The starting design is a 64-residue minibinder with three helices, modelled against a PARP-type domain-containing protein from Aspergillus. All structures and binding effects here are computed, and none has been measured.

Target sequence: MPSYRLEQASTGRAGCQNKECKDEKVKIAKGELRLGTWVDTERIQAFFWRHWGCVTPRIIASLNENLGDDDEKDYEQLDGFEDLTPENQEKVKKALEQGHVDDKEWKGDIEMNRPGKNGFRKRGSKKKTAAAEVCLTITTM

Starting binder: QYYPSASEMMWDLMDQFERYAYRNGYEGVLPNNLDREEEEVYYDFMARKGYSPYEARALLAAAQ

Backbone model:
Amino acid sequence: MPSYRLEQASTGRAGCQNKECKDEKVKIAKGELRLGTWVDTERIQAFFWRHWGCVTPRIIASLNENLGDDDEKDYEQLDGFEDLTPENQEKVKKALEQGHVDDKEWKGDIEMNRPGKNGFRKRGSKKKTAAAEVCLTITTM
Amino acid sequence: QYYPSASEMMWDLMDQFERYAYRNGYEGVLPNNLDREEEEVYYDFMARKGYSPYEARALLAAAQ
């Protein structure tokens, strides 16, 4: 089970685990609500951070598994929750109750921001590689 | 530090995985959208890079 931490970012230097943020070199701004996933292996002991709007419904479901049933949620068990601003605490509570972050904050496709969905963008049907497609083109002529 | 950051290390590794998967016929894979077969490709890739199954699982969870 992954360990998580919530905080307003202490610097603007951390990267985000969202592929699009990485590709565009977007950092998490100082003071911005972020979620950290703690990795602790023999080689790696680090938090991997993401913008709150990059927290997927799958991650929200994982956070909820730690908290128990709806009426008995103990948000103080979330590492860093008690140190958040009241506004950010309410954002986190709402997301945990509904199973996804607010659509206005979500950075992916809206249809992917719902319980049971996985990822940021709708994925098309599986296809053969571009190399296979190029090969077929060459073969027909 | 010897490596720029854990985040940069992670995304370099995931870029390599995406290219490996593409060469093996799996287009459009991301850590958070893998099906079961693509997960097996991910674990094969990570083993080839010298990561234990435990490390591979932990890094996948962090990248989702």

The binder's first and third helices lay nonpolar side chains against target Ile44 and Phe48. Around this patch, acidic binder residues pair with target Lys19, Lys22, Arg43 and Arg123, while the binder's first loop runs alongside target Gly119 and Phe120. Each step makes substitutions in the running best, which is initially this design.

## Step 1: E55I and L59Y

Problem: What happens when the third helix takes E55I and L59Y?

Solution: The pair is predicted to impair binding. Binder Glu55 forms a salt bridge with target Arg43, and binder Leu59 rests on target Ile44. Isoleucine removes the charge and tyrosine may crowd the patch, but the variant has no reliable pose to confirm either cause.

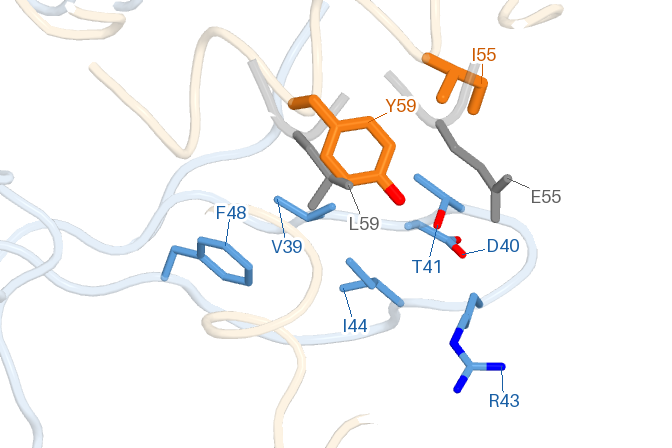
E55I and L59Y near target Thr41, Arg43, Ile44 and Phe48, with old side chains gray, new ones orange and target residues blue. Dashes in these pictures mark polar contacts in a single prediction; only those that persist from model to model count as bonds in the text.

## Step 2: E38A and Q64E

Problem: How does E38A in the second helix fare with Q64E at the C-terminus?

Solution: This variant is predicted to bind worse, and its placement is uncertain. Alanine cannot keep the salt bridge from binder Glu38 to target Arg123. Binder Gln64 lies by target Arg50 and Arg58, where an acid looks attractive, but any benefit appears insufficient.

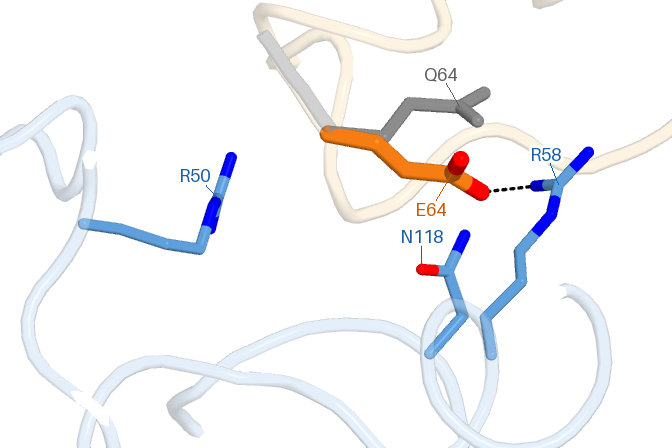
Q64E with target Arg50, Arg58 and Asn118.

## Step 3: E38D and E55R

Problem: What if E38D shortens one helical glutamate while E55R reverses another's charge?

Solution: Together they are predicted to destabilize the complex. Binder Glu38 and Glu55 pair with target Arg123 and Arg43, respectively. The new contacts are unresolved, but aspartate may fall short of its partner, and arginine would face a like charge.

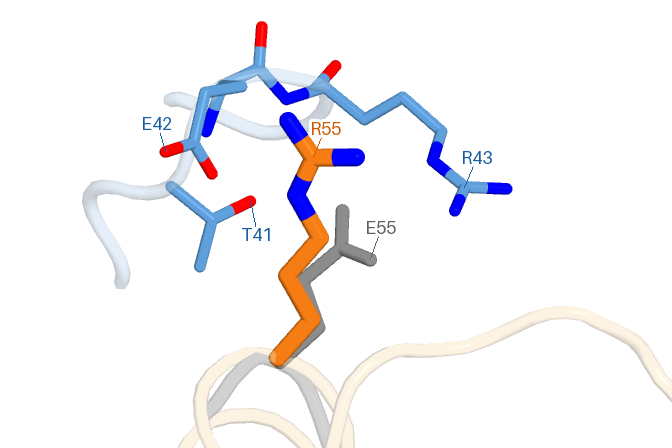
E55R laid onto the earlier design's pose, beside target Thr41, Glu42 and Arg43.

## Step 4: E27V and A63E

Problem: What comes of E27V in the first loop and A63E in the third helix?

Solution: The combination is predicted to be harmful. Binder Glu27 hydrogen-bonds to target Arg123 through its backbone, which valine could also do, and binder Ala63 only grazes target Gln17 and Arg50. With no dependable new pose, the contacts leave this result unexplained.

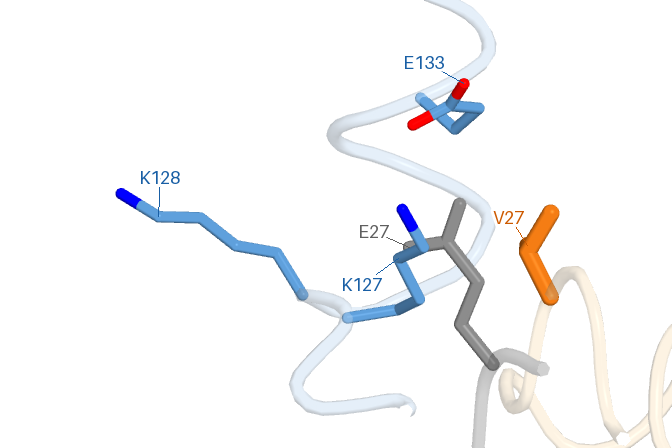
E27V with target Lys127, Lys128 and Glu133.

## Step 5: E8G, E18V and Y51W

Problem: How do E8G and E18V in the first helix combine with Y51W in the second loop?

Solution: The design is predicted to bind more weakly, with no clear pose. Binder Glu8 has no lasting target contact, though glycine could loosen its helix. Valine gives up binder Glu18's salt bridge to target Lys19, and tryptophan adds bulk where binder Tyr51 meets target Arg43. Any of these could contribute.

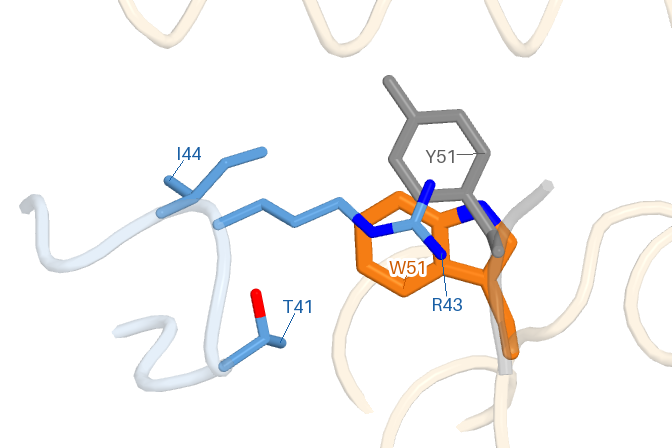
Y51W beside target Thr41, Arg43 and Ile44.

## Step 6: Y54W and E55L

Problem: What if Y54W and E55L make the third helix more hydrophobic?

Solution: They are predicted to impair binding. Binder Tyr54 hydrogen-bonds to the backbone of target Asp40, and binder Glu55 pairs with target Arg43. The variant cannot be placed reliably, but losing the hydroxyl and the charge plausibly suits this polar edge poorly.

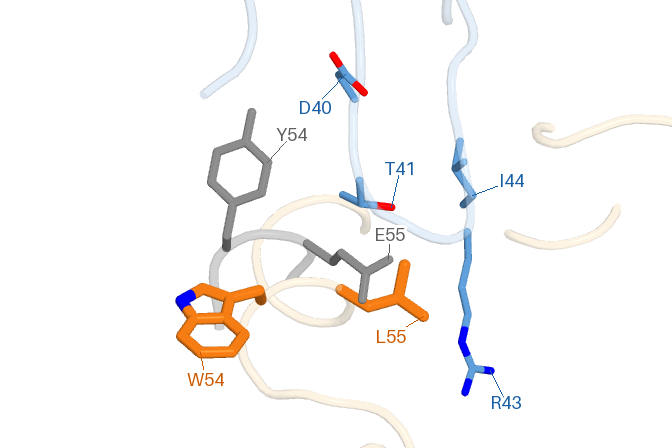
Y54W and E55L with target Asp40, Thr41, Arg43 and Ile44.

## Step 7: E27R and V29I

Problem: How does the first loop respond to E27R and V29I?

Solution: The variant is predicted to bind worse. Target Arg123 hydrogen-bonds to binder Glu27's backbone and brushes binder Val29. Another arginine may be repelled by this basic stretch, although no trustworthy pose emerges to show it.

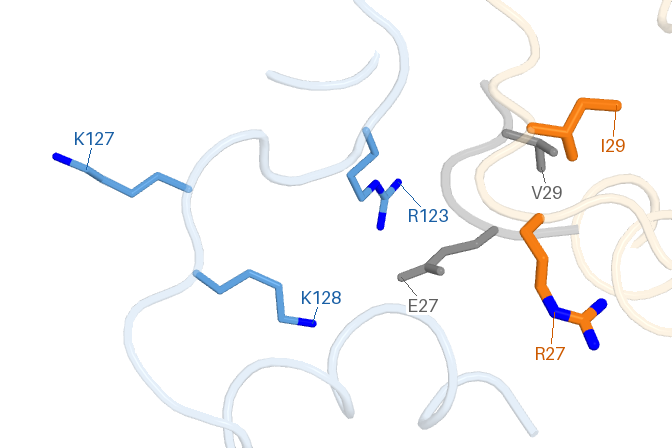
E27R and V29I near target Arg123, Lys127 and Lys128.

## Step 8: E8D and E55D

Problem: Does shortening two helical acids through E8D and E55D matter?

Solution: The change is predicted to be harmless, with no clear gain, so the starting design remains the running best. Binder Asp8 gains a salt bridge to target Lys22, while binder Asp15 loses one. Binder Asp55 stays against target Thr41 but trades the bridge to target Arg43 for a hydrogen bond to target Glu42's backbone. Gains and losses seem to cancel.

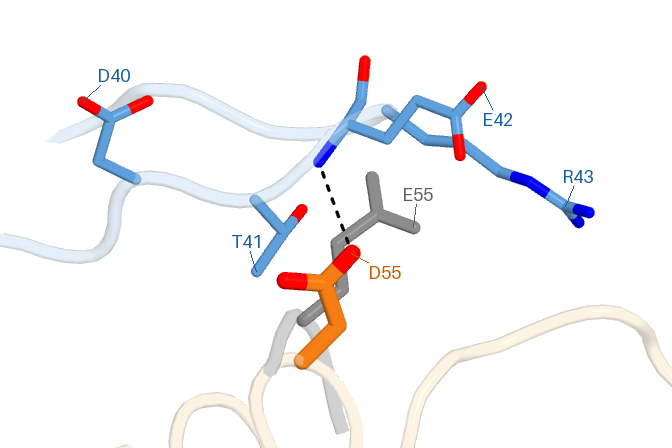
E55D with target Asp40, Thr41, Glu42 and Arg43.

## Step 9: W11D and R36E

Problem: What follows from W11D in the first helix and R36E in the second?

Solution: The pair is predicted to improve binding, and both enter the running best. Binder Trp11 had spread across target Gln17, Asn18, Lys19 and Lys22; aspartate instead forms a salt bridge with that last lysine. The pose shifts, and binder Glu37 pairs with target Lys128. Binder position 36 makes no persistent contact before or after, but its charge reversal may suit this basic surface.

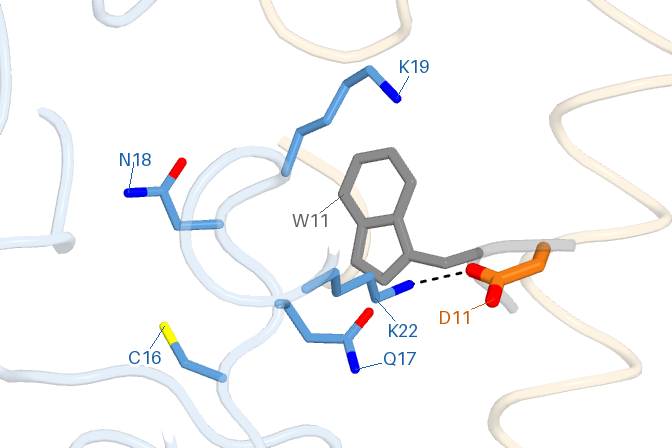
W11D beside target Gln17, Asn18, Lys19 and Lys22.

## Step 10: S7E and Y51F

Problem: What do S7E in the first helix and Y51F in the second loop do?

Solution: They are predicted to stabilize the complex, and both are kept. Binder Ser7 only skimmed target Phe48, whereas glutamate also reaches lightly toward target Gly15 and Lys27. As the binder resettles, its ring at position 51 moves from target Thr41 to Arg43, and binder Gly50's backbone hydrogen-bonds to that arginine. Either substitution could be responsible.

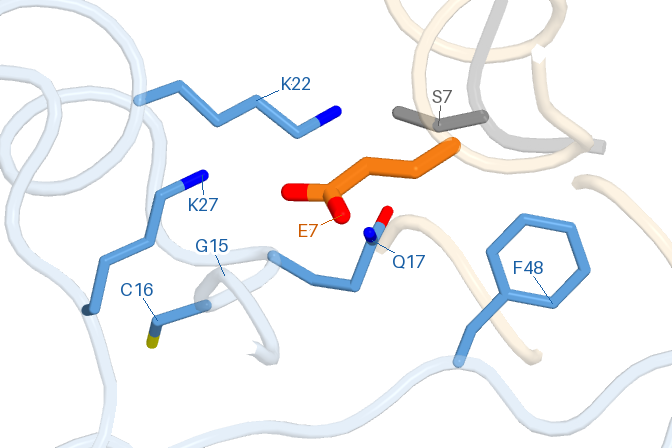
S7E with target Gly15, Gln17, Lys27 and Phe48.

## Step 11: N24Q and N33E

Problem: How does N24Q in the first helix fare alongside N33E in the first loop?

Solution: This design is predicted to bind far more weakly. Binder Gln24 hardly reaches the target. Binder Asn33 had packed against target Arg123 and bonded to it through the backbone; glutamate lies on target Gly119 instead. Binder Glu27 also loses its bond to that arginine, suggesting a loosened loop.

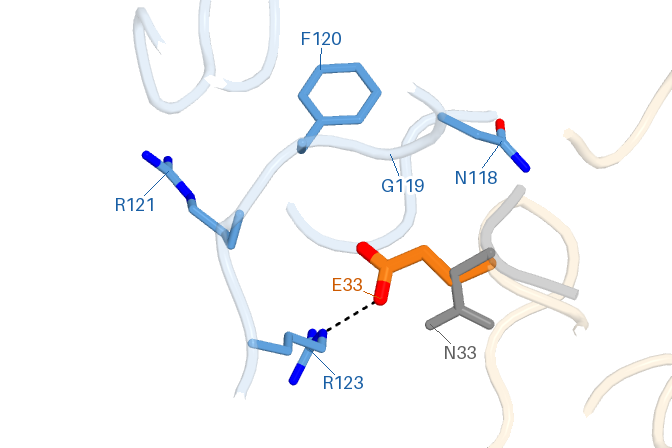
N33E near target Asn118, Gly119, Phe120 and Arg123.

## Step 12: A6I and E18D

Problem: What if the first helix takes both A6I and E18D?

Solution: The pair is predicted to be very harmful. Binder Ala6 sits on target Phe48, and isoleucine extends to target Ile44 and Ala46 as well. Shortening binder Glu18 removes only a faint contact with target Lys19. The contacts do not explain so large a drop, though isoleucine may be too bulky here.

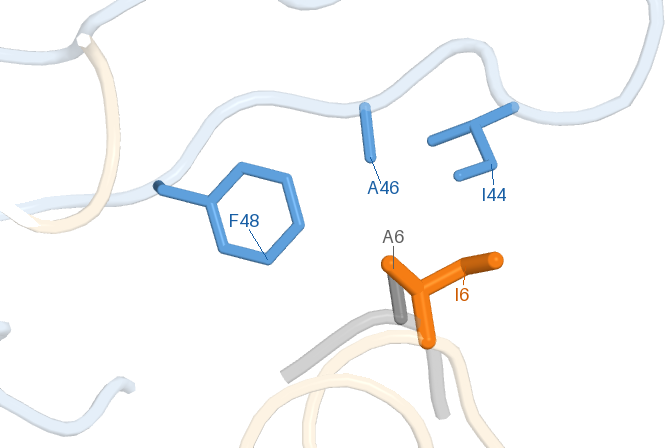
A6I with target Ile44, Ala46 and Phe48.

## Step 13: A6V and E55P

Problem: What is the effect of A6V in the first helix with E55P in the third?

Solution: They are predicted to destabilize the complex severely, leaving no credible pose. Valine adds a branch where binder Ala6 meets target Phe48. Proline removes binder Glu55's salt bridge to target Arg43 and may distort the helix.

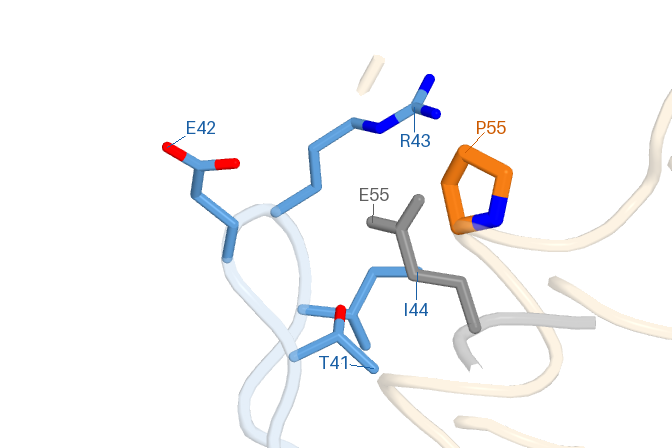
E55P laid onto the earlier design's pose, with target Thr41, Glu42, Arg43 and Ile44.

## Step 14: E38K and K49D

Problem: What happens when E38K and K49D reverse two charges in the second helix?

Solution: The variant is predicted to bind far worse. Binder position 49, previously free, gains a salt bridge to target Arg43. However, binder position 38 loses its bridge to target Arg123, and in the shifted pose binder Glu27 and Asn33 release that arginine too. These losses probably outweigh the gain.

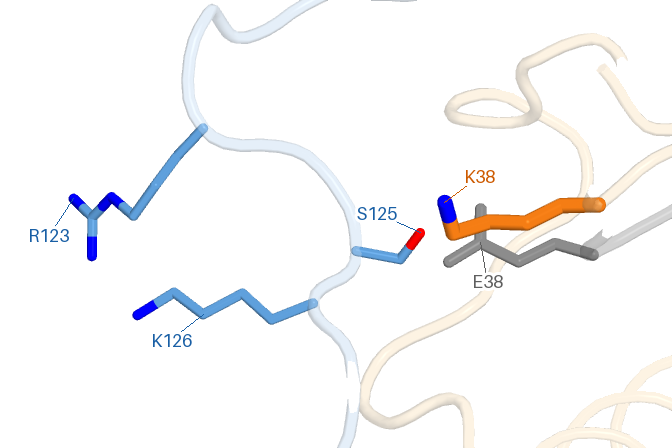
E38K beside target Arg123, Ser125 and Lys126.

## Step 15: E8A, L30N and N33E

Problem: How does E8A in the first helix combine with L30N and N33E in the first loop?

Solution: The trio is predicted to be helpful and joins the running best. Binder position 8 still has no steady contact, and binder Asn30 rests on target Lys19 as leucine did. Binder Glu33 keeps the backbone bond to target Arg123, lies on target Gly119 and hydrogen-bonds to target Phe120's backbone. Binder Asn32 switches its hydrogen bonding from target Gly119 to the backbones of target Gln17 and Lys19. Given step 11, the effect of N33E may depend on its companions.

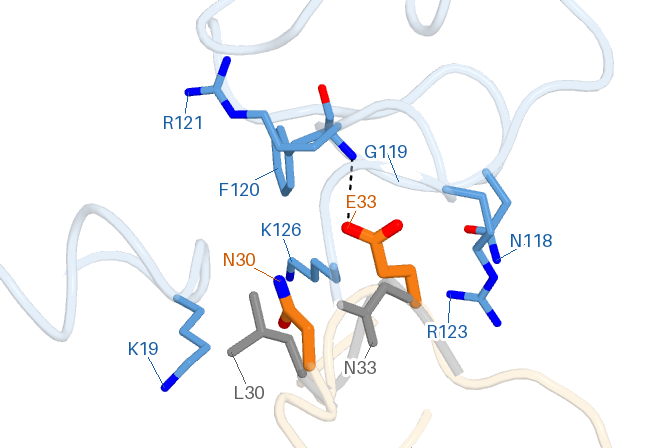
L30N and N33E with target Lys19, Gly119, Phe120 and Arg123.

## Step 16: D11N and E33D

Problem: What if D11N neutralizes a first-helix acid while E33D shortens one in the loop?

Solution: The design is predicted to bind more tightly and becomes the running best. Binder Asn11 leans on target Lys22 as aspartate did. Binder Asp33 gives up glutamate's hydrogen bonds and nestles against target Asn118 and Gly119. These local contacts offer no obvious explanation, but a renewed salt bridge from binder Glu37 to target Lys128 may contribute.

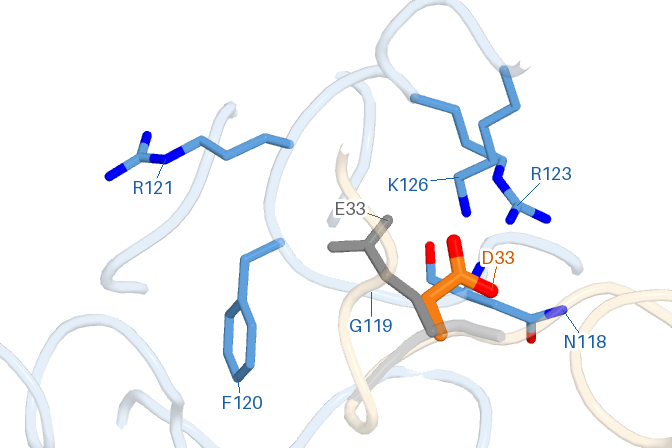
E33D near target Asn118, Gly119, Phe120 and Arg123.

## Step 17: E7S and D33Y

Problem: What comes of E7S in the first helix and D33Y in the first loop?

Solution: They are predicted to impair binding greatly. Serine loses binder Glu7's salt bridge to target Lys27 and hydrogen bond to target Gly15's backbone. Binder Tyr33 bonds to target Asn118, but the pose moves, breaking the bridges from binder Asp35 and Glu37 to target Arg123 and Lys128. Removing two acids probably weakens the charge match.

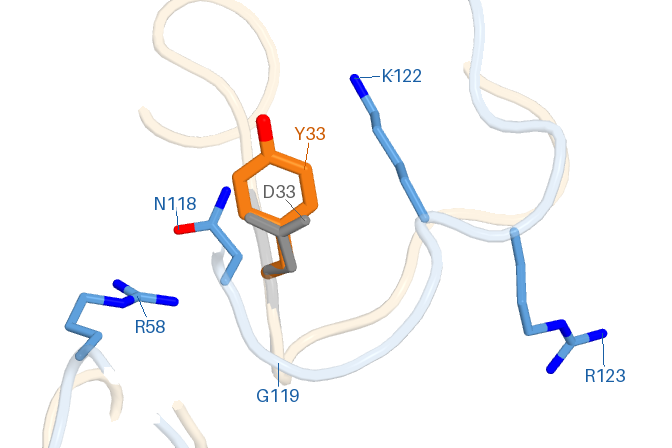
D33Y with target Asn118, Gly119, Lys122 and Arg123.

## Step 18: E7I and E55N

Problem: How do E7I in the first helix and E55N in the third fare?

Solution: This variant is predicted to bind much more weakly. Binder Ile7 settles on target Phe48 in place of glutamate's polar contacts with target Gly15 and Lys27. Binder Asn55 still touches target Thr41 but lacks the bridge to target Arg43. New packing apparently cannot replace these charge pairs.

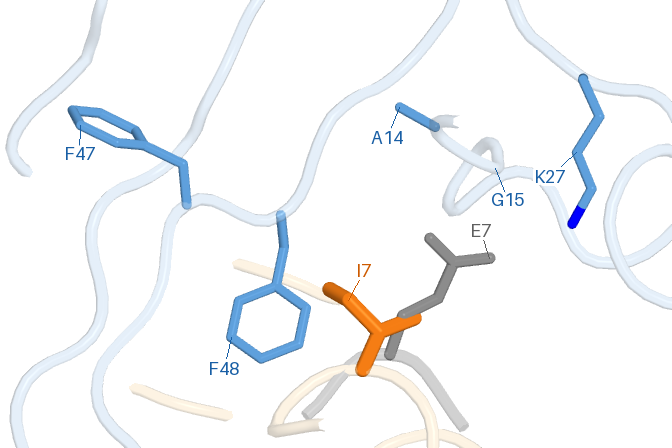
E7I beside target Gly15, Lys27 and Phe48.

## What this target wants

The overall best is the design from step 16, predicted to bind far better than the start. It carries S7E, E8A, W11N, L30N, N33D, R36E and Y51F.

Final binder: QYYPSAEAMMNDLMDQFERYAYRNGYEGVNPNDLDEEEEEVYYDFMARKGFSPYEARALLAAAQ

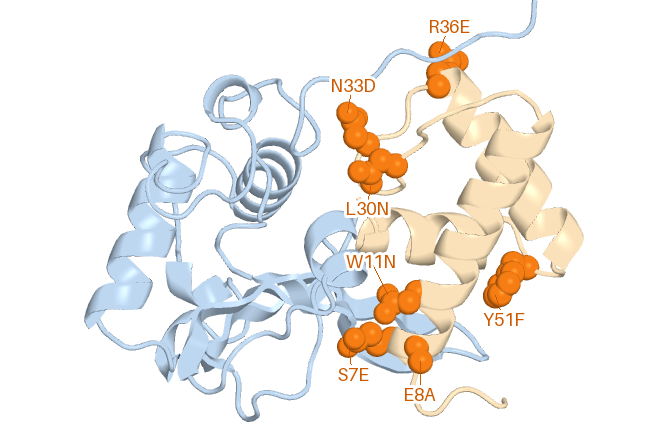
The whole final complex, with the target pale blue, the binder pale orange and side chains that differ from the start as orange spheres.

The predictions favor a compact nonpolar patch surrounded by acids, although substitutions always come in groups, so individual preferences are inferred. Binder Ala6, Met9, Met10, Leu59 and Ala62 cover target Ile44 and Phe48. Binder Glu7, Glu38 and Glu55 reach target Lys27, Arg123 and Arg43, respectively, supported by binder Asp15, Glu18, Asp35 and Glu37.

Short polar side chains appear to suit binder positions 11, 30, 32 and 33, facing the target around Lys19, Lys22 and Gly119. Aromatic binder Phe51 and Tyr54 cover target Arg43 and Thr41.

The predictions disfavor designs that enlarge binder Ala6 or Leu59, put a bulky ring at binder position 33, or remove the negative charge at binder positions 7, 38 or 55, even when new contacts appear in exchange.